# Fitting a minibinder to the UPF0102 protein DCL14_05130

The binder covers one face of a helix, together with a neighbouring strand and loops, on the UPF0102 protein DCL14_05130 from Oscillospiraceae. This surface mixes hydrophobic side chains with charged ones. The binder is a 63-residue minibinder with an N-terminal loop and two helices.

Target sequence: MTTREIGAQGETFAAQILQEQGMKILSRNYYTPYGEIDLIVLDKGCIAFVEVKTRRTGSVTRPAEAVDRRKRERIIRSAVCYLMEYPVDLQPRFDVFEIVTKKGKTFSVQFYRYIINAYEVTNDESF

Starting binder sequence: MPGFFPLNPKISPATEERKLIRAISFLRKIYLSSRGDSRESVEELLEDARFLLAEAREAKGLQ

The two are predicted to dock like this:
Amino acid sequence: MTTREIGAQGETFAAQILQEQGMKILSRNYYTPYGEIDLIVLDKGCIAFVEVKTRRTGSVTRPAEAVDRRKRERIIRSAVCYLMEYPVDLQPRFDVFEIVTKKGKTFSVQFYRYIINAYEVTNDESF
Amino acid sequence: MPGFFPLNPKISPATEERKLIRAISFLRKIYLSSRGDSRESVEELLEDARFLLAEAREAKGLQ
Repeated sequence: MTTREIGAQGETFAAQILQEQGMKILSRNYYTPYGEIDLIVLDKGCIAFVEVKTRRTGSVTRPAEAVDRRKRERIIRSAVCYLMEYPVDLQPRFDVFEIVTKKGKTFSVQFYRYIINAYEVTNDESF
Repeated sequence: MPGFFPLNPKISPATEERKLIRAISFLRKIYLSSRGDSRESVEELLEDARFLLAEAREAKGLQ
């Protein structure tokens, strides 16, 4: 499977999980001049802009802070585009849905993790 | 002036003003829930939106 096909299946998997948890999918693959938002969902009183990250088990992922910051900025700009087009009175939130797939040629989820408010930098996790 | 906000050139200044007020409201909510570099990016966007809002209001007054 190509990287694009794996990413598309990851987004479909994430959408199914979030719907099963009671969230409403408002948009998938929302494109703007600044980038794409993978999923936009309603979760109670929040509108969540979700990035889906799919990786294989055993891969080493190190965050590059400059690259992560530029991606976060593009996601925020894209979220504002959405809110200008579809104004709602909800609290904006930025989440990450991480998927780890088993090694192999087929899409097979080993585990996933949904990180709410992924753009908050907190030192509470270290204490 | 090149702007972040993708504006439809056919919308009226009054419609633009309304959209920018809503955008500023959401940006402020994001700012309050953000930290570090994300907060700085949002502050820059707020400055841009406020500038465009002032221009939309001036254009509205010329009509």

At the start, binder helix 1 lies against the target from V80 to F94, helix 2 meets target residues from R69 to R77, and the N-terminal loop reaches target Y34. Each trial mutates the working design, meaning the best design so far, and is compared with it. All structures and binding effects are model predictions, so experiments might show something different.

## Trial 1: L to V at position 27

Assuming the binder acquires L to V at position 27, the complex is predicted to be less stable. Binder L27, in helix 1, rests against target V80. Valine is shorter and less suited to helices, so it may lose that contact, but the variant cannot be placed reliably enough to tell. Leucine stays.

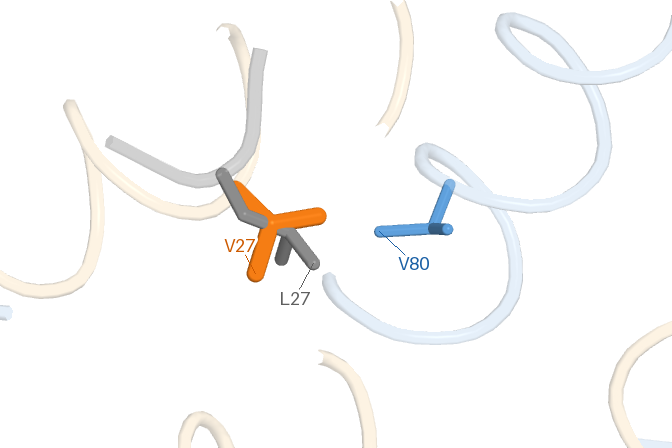
L to V at position 27 beside target V80, with the old side chain gray, the new one orange and target residues blue. In every panel, a dashed line is a polar contact in that particular model; the description keeps to bonds found in a majority of the models.

## Trial 2: S to F at position 41

Following S to F at position 41, the modelled complex is far more stable. The serine in helix 2 touches only target E73, whereas phenylalanine also reaches I76 and R77. Its ring probably buries the isoleucine and the nonpolar stems of the two charged residues. Binder E44 also no longer sits near the like charge of target E73, although binder L45 loses its contact with target R77. The mutation joins the working design.

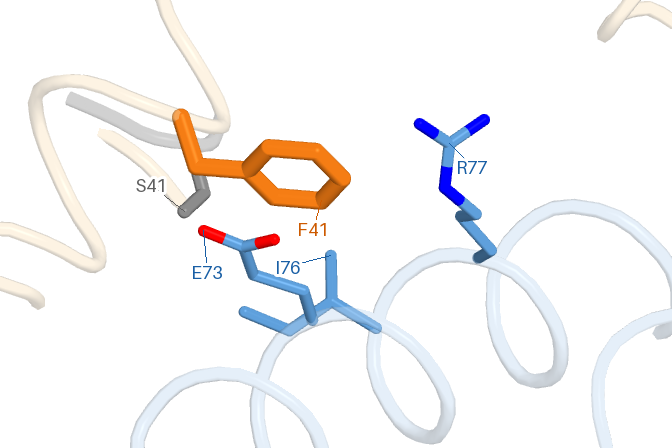
S to F at position 41, with target E73, I76 and R77.

## Trial 3: R to K at position 35

The R to K mutation at position 35 is about neutral for predicted affinity. In the loop between the binder's helices, arginine lies against target V121, while lysine lies against E120. Keeping the positive charge and changing neighbours appears to be an even trade. Arginine is retained.

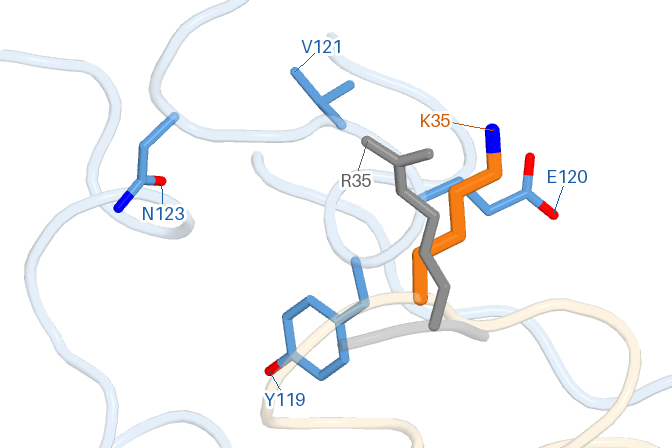
R to K at position 35, with target Y119, E120, V121 and N123.

## Trial 4: F to I at position 26

Carrying F to I at position 26, the binder is predicted to bind more strongly than the working design. The pose shifts, and this helix 1 position goes from touching target L83, P87 and V88 to touching V80, L83 and M84. The compact, branched side chain may fit the target helix better than the ring does.

Elsewhere, binder R22 meets target M84, binder S33 hydrogen-bonds to the backbone of target P92, and binder R35 forms a backbone-to-backbone hydrogen bond with target Y119. The benefit may therefore be spread across the interface. Isoleucine is carried forward.

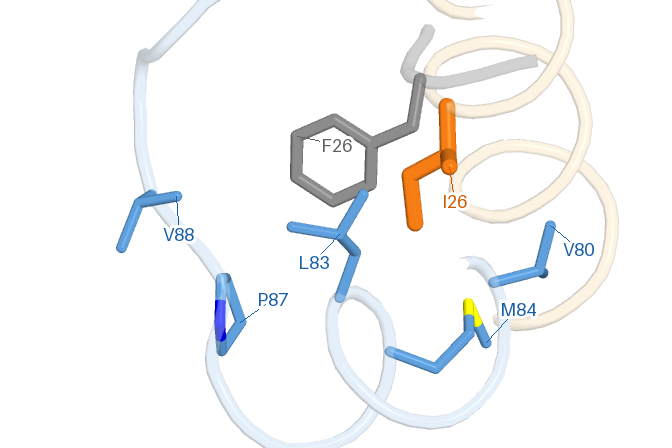
F to I at position 26, with target V80, L83, M84, P87 and V88.

## Trial 5: A to V at position 23

Were the binder to take on A to V at position 23, little change in binding would be expected. Alanine in helix 1 only grazes target M84, and valine makes fuller contact. Binder I30 also gains target I76, but binder L27 loses target V80, so the changes may cancel. Alanine stays.

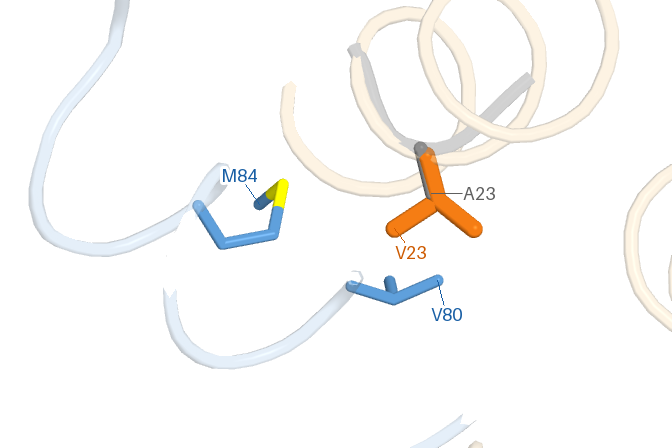
A to V at position 23, with target V80 and M84.

## Trial 6: F to Y at position 4

Following F to Y at position 4, computed binding is essentially unaltered. Phenylalanine in the N-terminal loop nestles against target Y34, R77 and V80. With tyrosine, this packing gives way to a backbone hydrogen bond to Y34, while binder F5 takes up contact with target V80, perhaps compensating. The working design keeps F4.

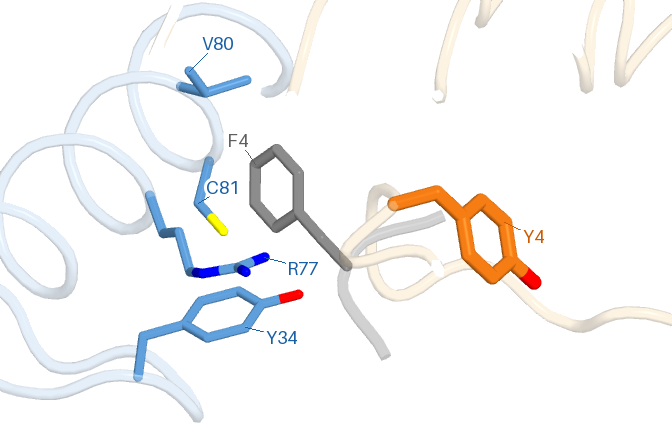
F to Y at position 4, with target Y34, R77, V80 and C81.

## Trial 7: V to F at position 42

Assuming the binder acquires V to F at position 42, the complex is predicted to be far less stable. Either side chain touches target I76 from helix 2. With phenylalanine, however, binder S33 loses its hydrogen bond to target P92, and binder R35 parts from target Y119 and E120. The ring finds no new partner, and its bulk may push the connecting loop out of place. Valine stays.

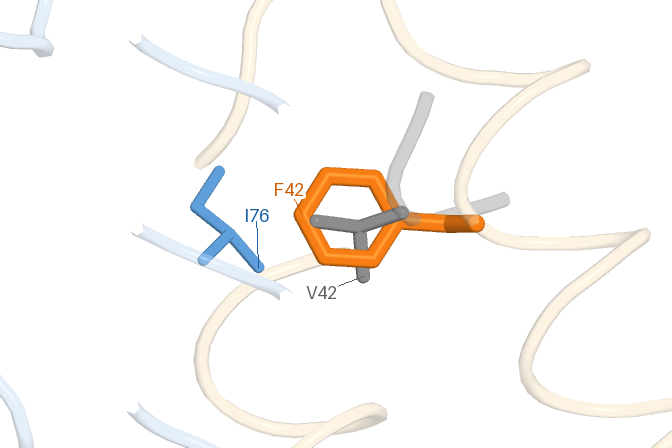
V to F at position 42, with target I76.

## Trial 8: I to S at position 26 and L to M at position 27

Following I to S at position 26 and L to M at position 27, the modelled complex is far less stable. The binder adopts a different pose. Serine keeps target L83 and hydrogen-bonds to the backbone of V88, but gives up V80 and M84. Methionine keeps leucine's contact with target V80 and adds L83 and M84. A small polar residue on a hydrophobic patch is a plausible cause, though the two mutations' effects cannot be separated. Neither is kept.

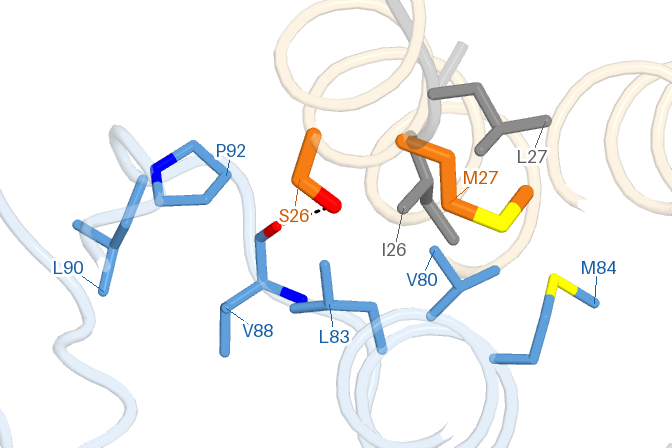
I to S at position 26 and L to M at position 27, with target V80, L83, M84, V88, L90 and P92.

## Trial 9: D to S at position 37

The D to S mutation at position 37 leaves predicted affinity about the same. This helix 2 position still touches target R69, while its salt bridge with target R72 becomes a hydrogen bond. A neutral polar partner seems to serve that arginine about as well as a charged one. Aspartate is retained.

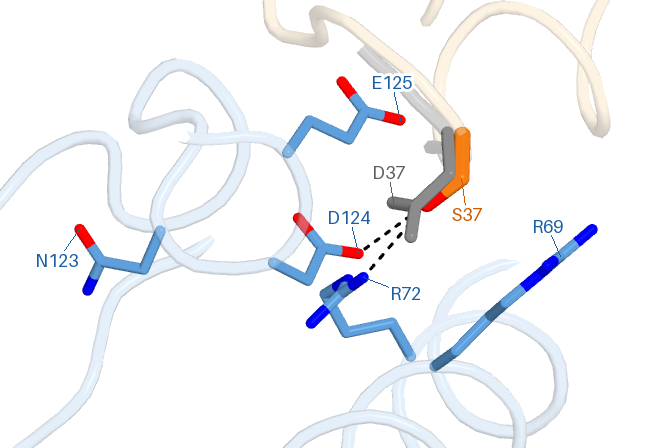
D to S at position 37, with target R69, R72, N123, D124 and E125.

## Trial 10: S to D at position 38

Carrying S to D at position 38, the binder roughly matches the working design in computed binding strength. Serine in helix 2 hydrogen-bonds to target R72; aspartate forms a salt bridge with it and also touches target I76. Binder D37 gains a salt bridge with target R69 as well. These gains may be offset by the loss of the links from binder S33 and R35 to target P92, Y119 and E120. Serine stays.

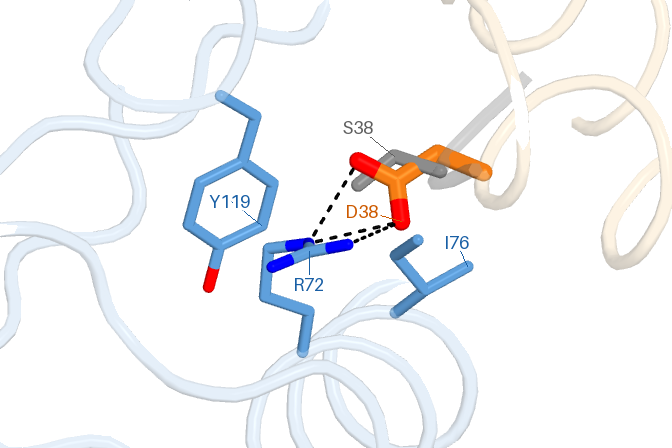
S to D at position 38, with target R72, I76 and Y119.

## Trial 11: I to M at position 26 and F to Y at position 41

Were the binder to take on I to M at position 26 and F to Y at position 41, the predicted result would be a large loss of binding. Methionine keeps target L83 but trades V80 and M84 for V88 and P92. Tyrosine preserves the ring's contacts and adds a hydrogen bond to target R77. Binder P6 gains target C81, but the contacts that binder R22, S33 and R35 acquired in trial 4 disappear. That reversal suggests a role for position 26, although tyrosine may also contribute. Both mutations are dropped.

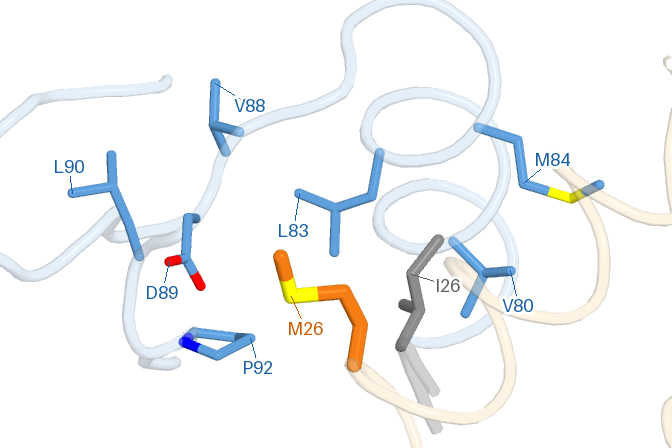
I to M at position 26, with target V80, L83, M84, V88, D89, L90 and P92.

## Trial 12: I to L at position 30

Following I to L at position 30, modelled binding hardly changes. Both isomers sit against target P92 and F94 from helix 1, suggesting that this hydrophobic spot accepts either branching pattern. Isoleucine remains.

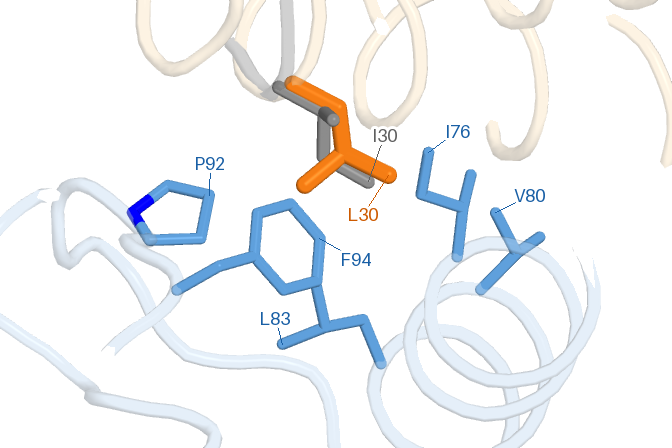
I to L at position 30, with target I76, V80, L83, P92 and F94.

## Trial 13: S to V at position 34

Assuming the binder acquires S to V at position 34, the complex is expected to be more stable. Serine in the connecting loop only brushes target Y119 and E120, whereas valine settles against F94 and Y119. Its methyl groups probably cover these aromatic residues better than a hydroxyl can. Valine enters the working design.

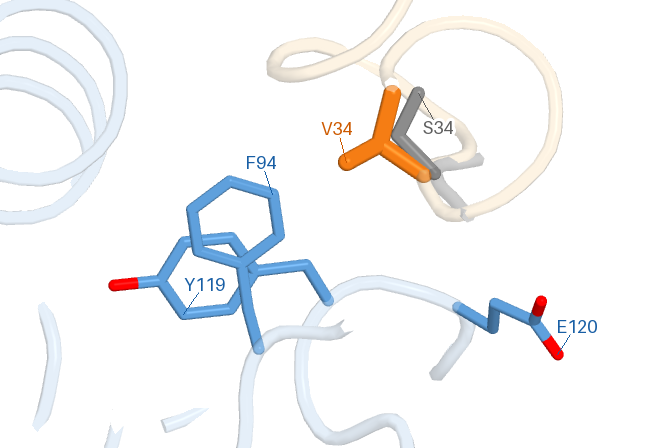
S to V at position 34, with target F94, Y119 and E120.

## Trial 14: D to E at position 37

Following D to E at position 37, the computed complex is about equally stable. Like aspartate, glutamate touches target R69 and forms a salt bridge with R72. These flexible arginines can presumably adjust to the longer side chain. Aspartate stays.

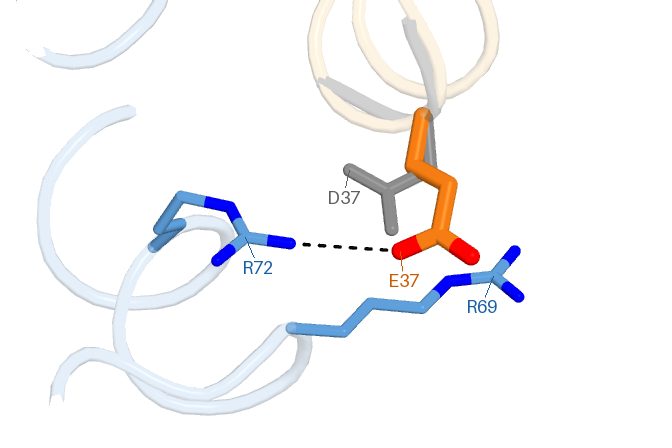
D to E at position 37, with target R69 and R72.

## Trial 15: P to A at position 6 and L to S at position 52

Together, P to A at position 6 and L to S at position 52 enhance predicted affinity. Neither position 6, in the N-terminal loop, nor position 52, in helix 2, holds a lasting target contact before or after. Elsewhere, binder F4 gains target C81 and binder K19 gains target M84. The effect appears indirect, and the contacts do not reveal which mutation matters. Both are kept.

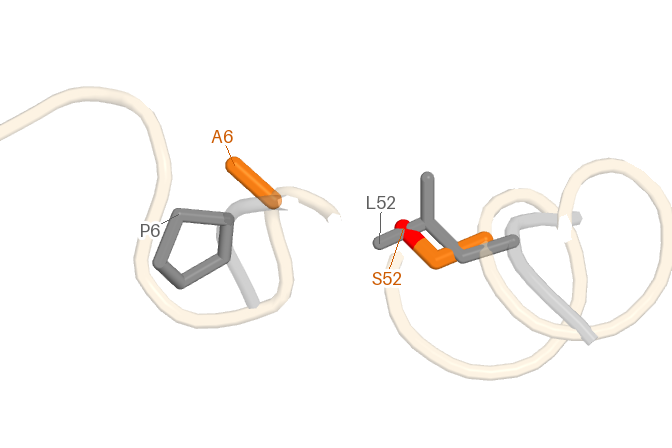
P to A at position 6 and L to S at position 52, with no target residue near enough to draw.

## Trial 16: M to I at position 1

Carrying M to I at position 1, the binder is predicted to bind about as strongly as the working design. Methionine lies against target Y34, while isoleucine only skims target R77, suggesting that this terminal contact contributes little. Methionine is retained.

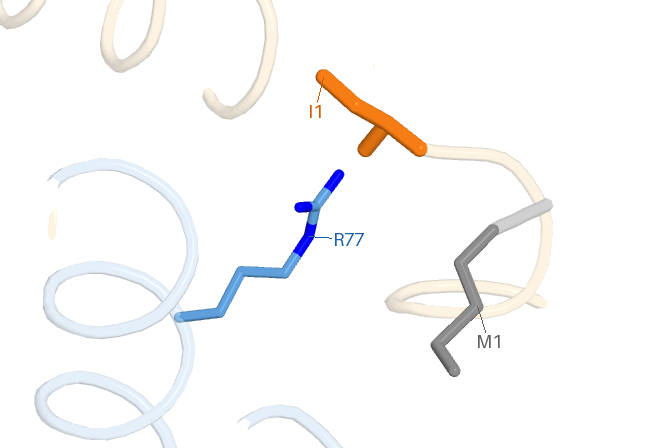
M to I at position 1 near target R77, with the old binder laid onto the new pose.

## The resulting design

The best design overall comes from trial 15 and is predicted to bind far better than the start, with a confidently modelled interface. It carries P to A at position 6, F to I at position 26, S to V at position 34, S to F at position 41 and L to S at position 52.

Final binder sequence: MPGFFALNPKISPATEERKLIRAISILRKIYLSVRGDSREFVEELLEDARFSLAEAREAKGLQ

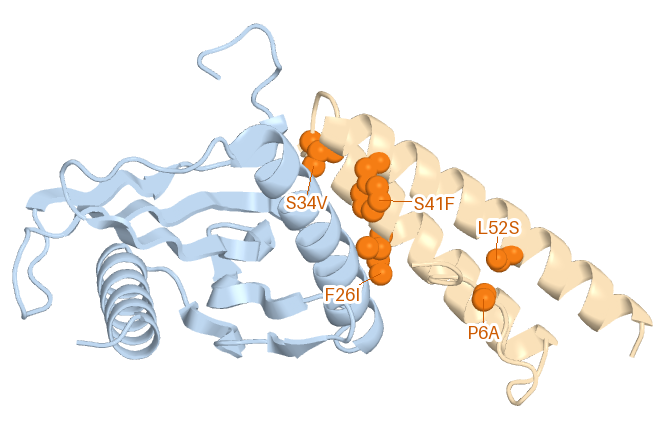
The whole final complex, with the target pale blue, the binder pale orange and side chains that differ from the start as orange spheres.

## What this target wants from a binder

The predictions favor hydrophobic side chains sized to their sites. Along the target helix, that means phenylalanine at binder position 41 over E73, I76 and R77, isoleucine at 26 against V80, L83 and M84, leucine at 27 against V80, and valine at 42 against I76. Beside the helix, they favor isoleucine or leucine at binder position 30 on target P92 and F94, and valine at 34 on target F94 and Y119. Alanine at 6 and serine at 52 are favored as a pair.

The polar positions facing target R69 and R72 are more tolerant: binder position 37 accepts aspartate, glutamate or serine, and 38 accepts serine or aspartate, with no clear predicted gain from extra salt bridges.

The predictions disfavor shortening binder L27 to valine, enlarging V42 to phenylalanine, and both paired mutations that replace I26. A new contact is best judged by what happens to the rest of the interface, including the hydrogen bonds from binder S33 and R35 to the target backbone.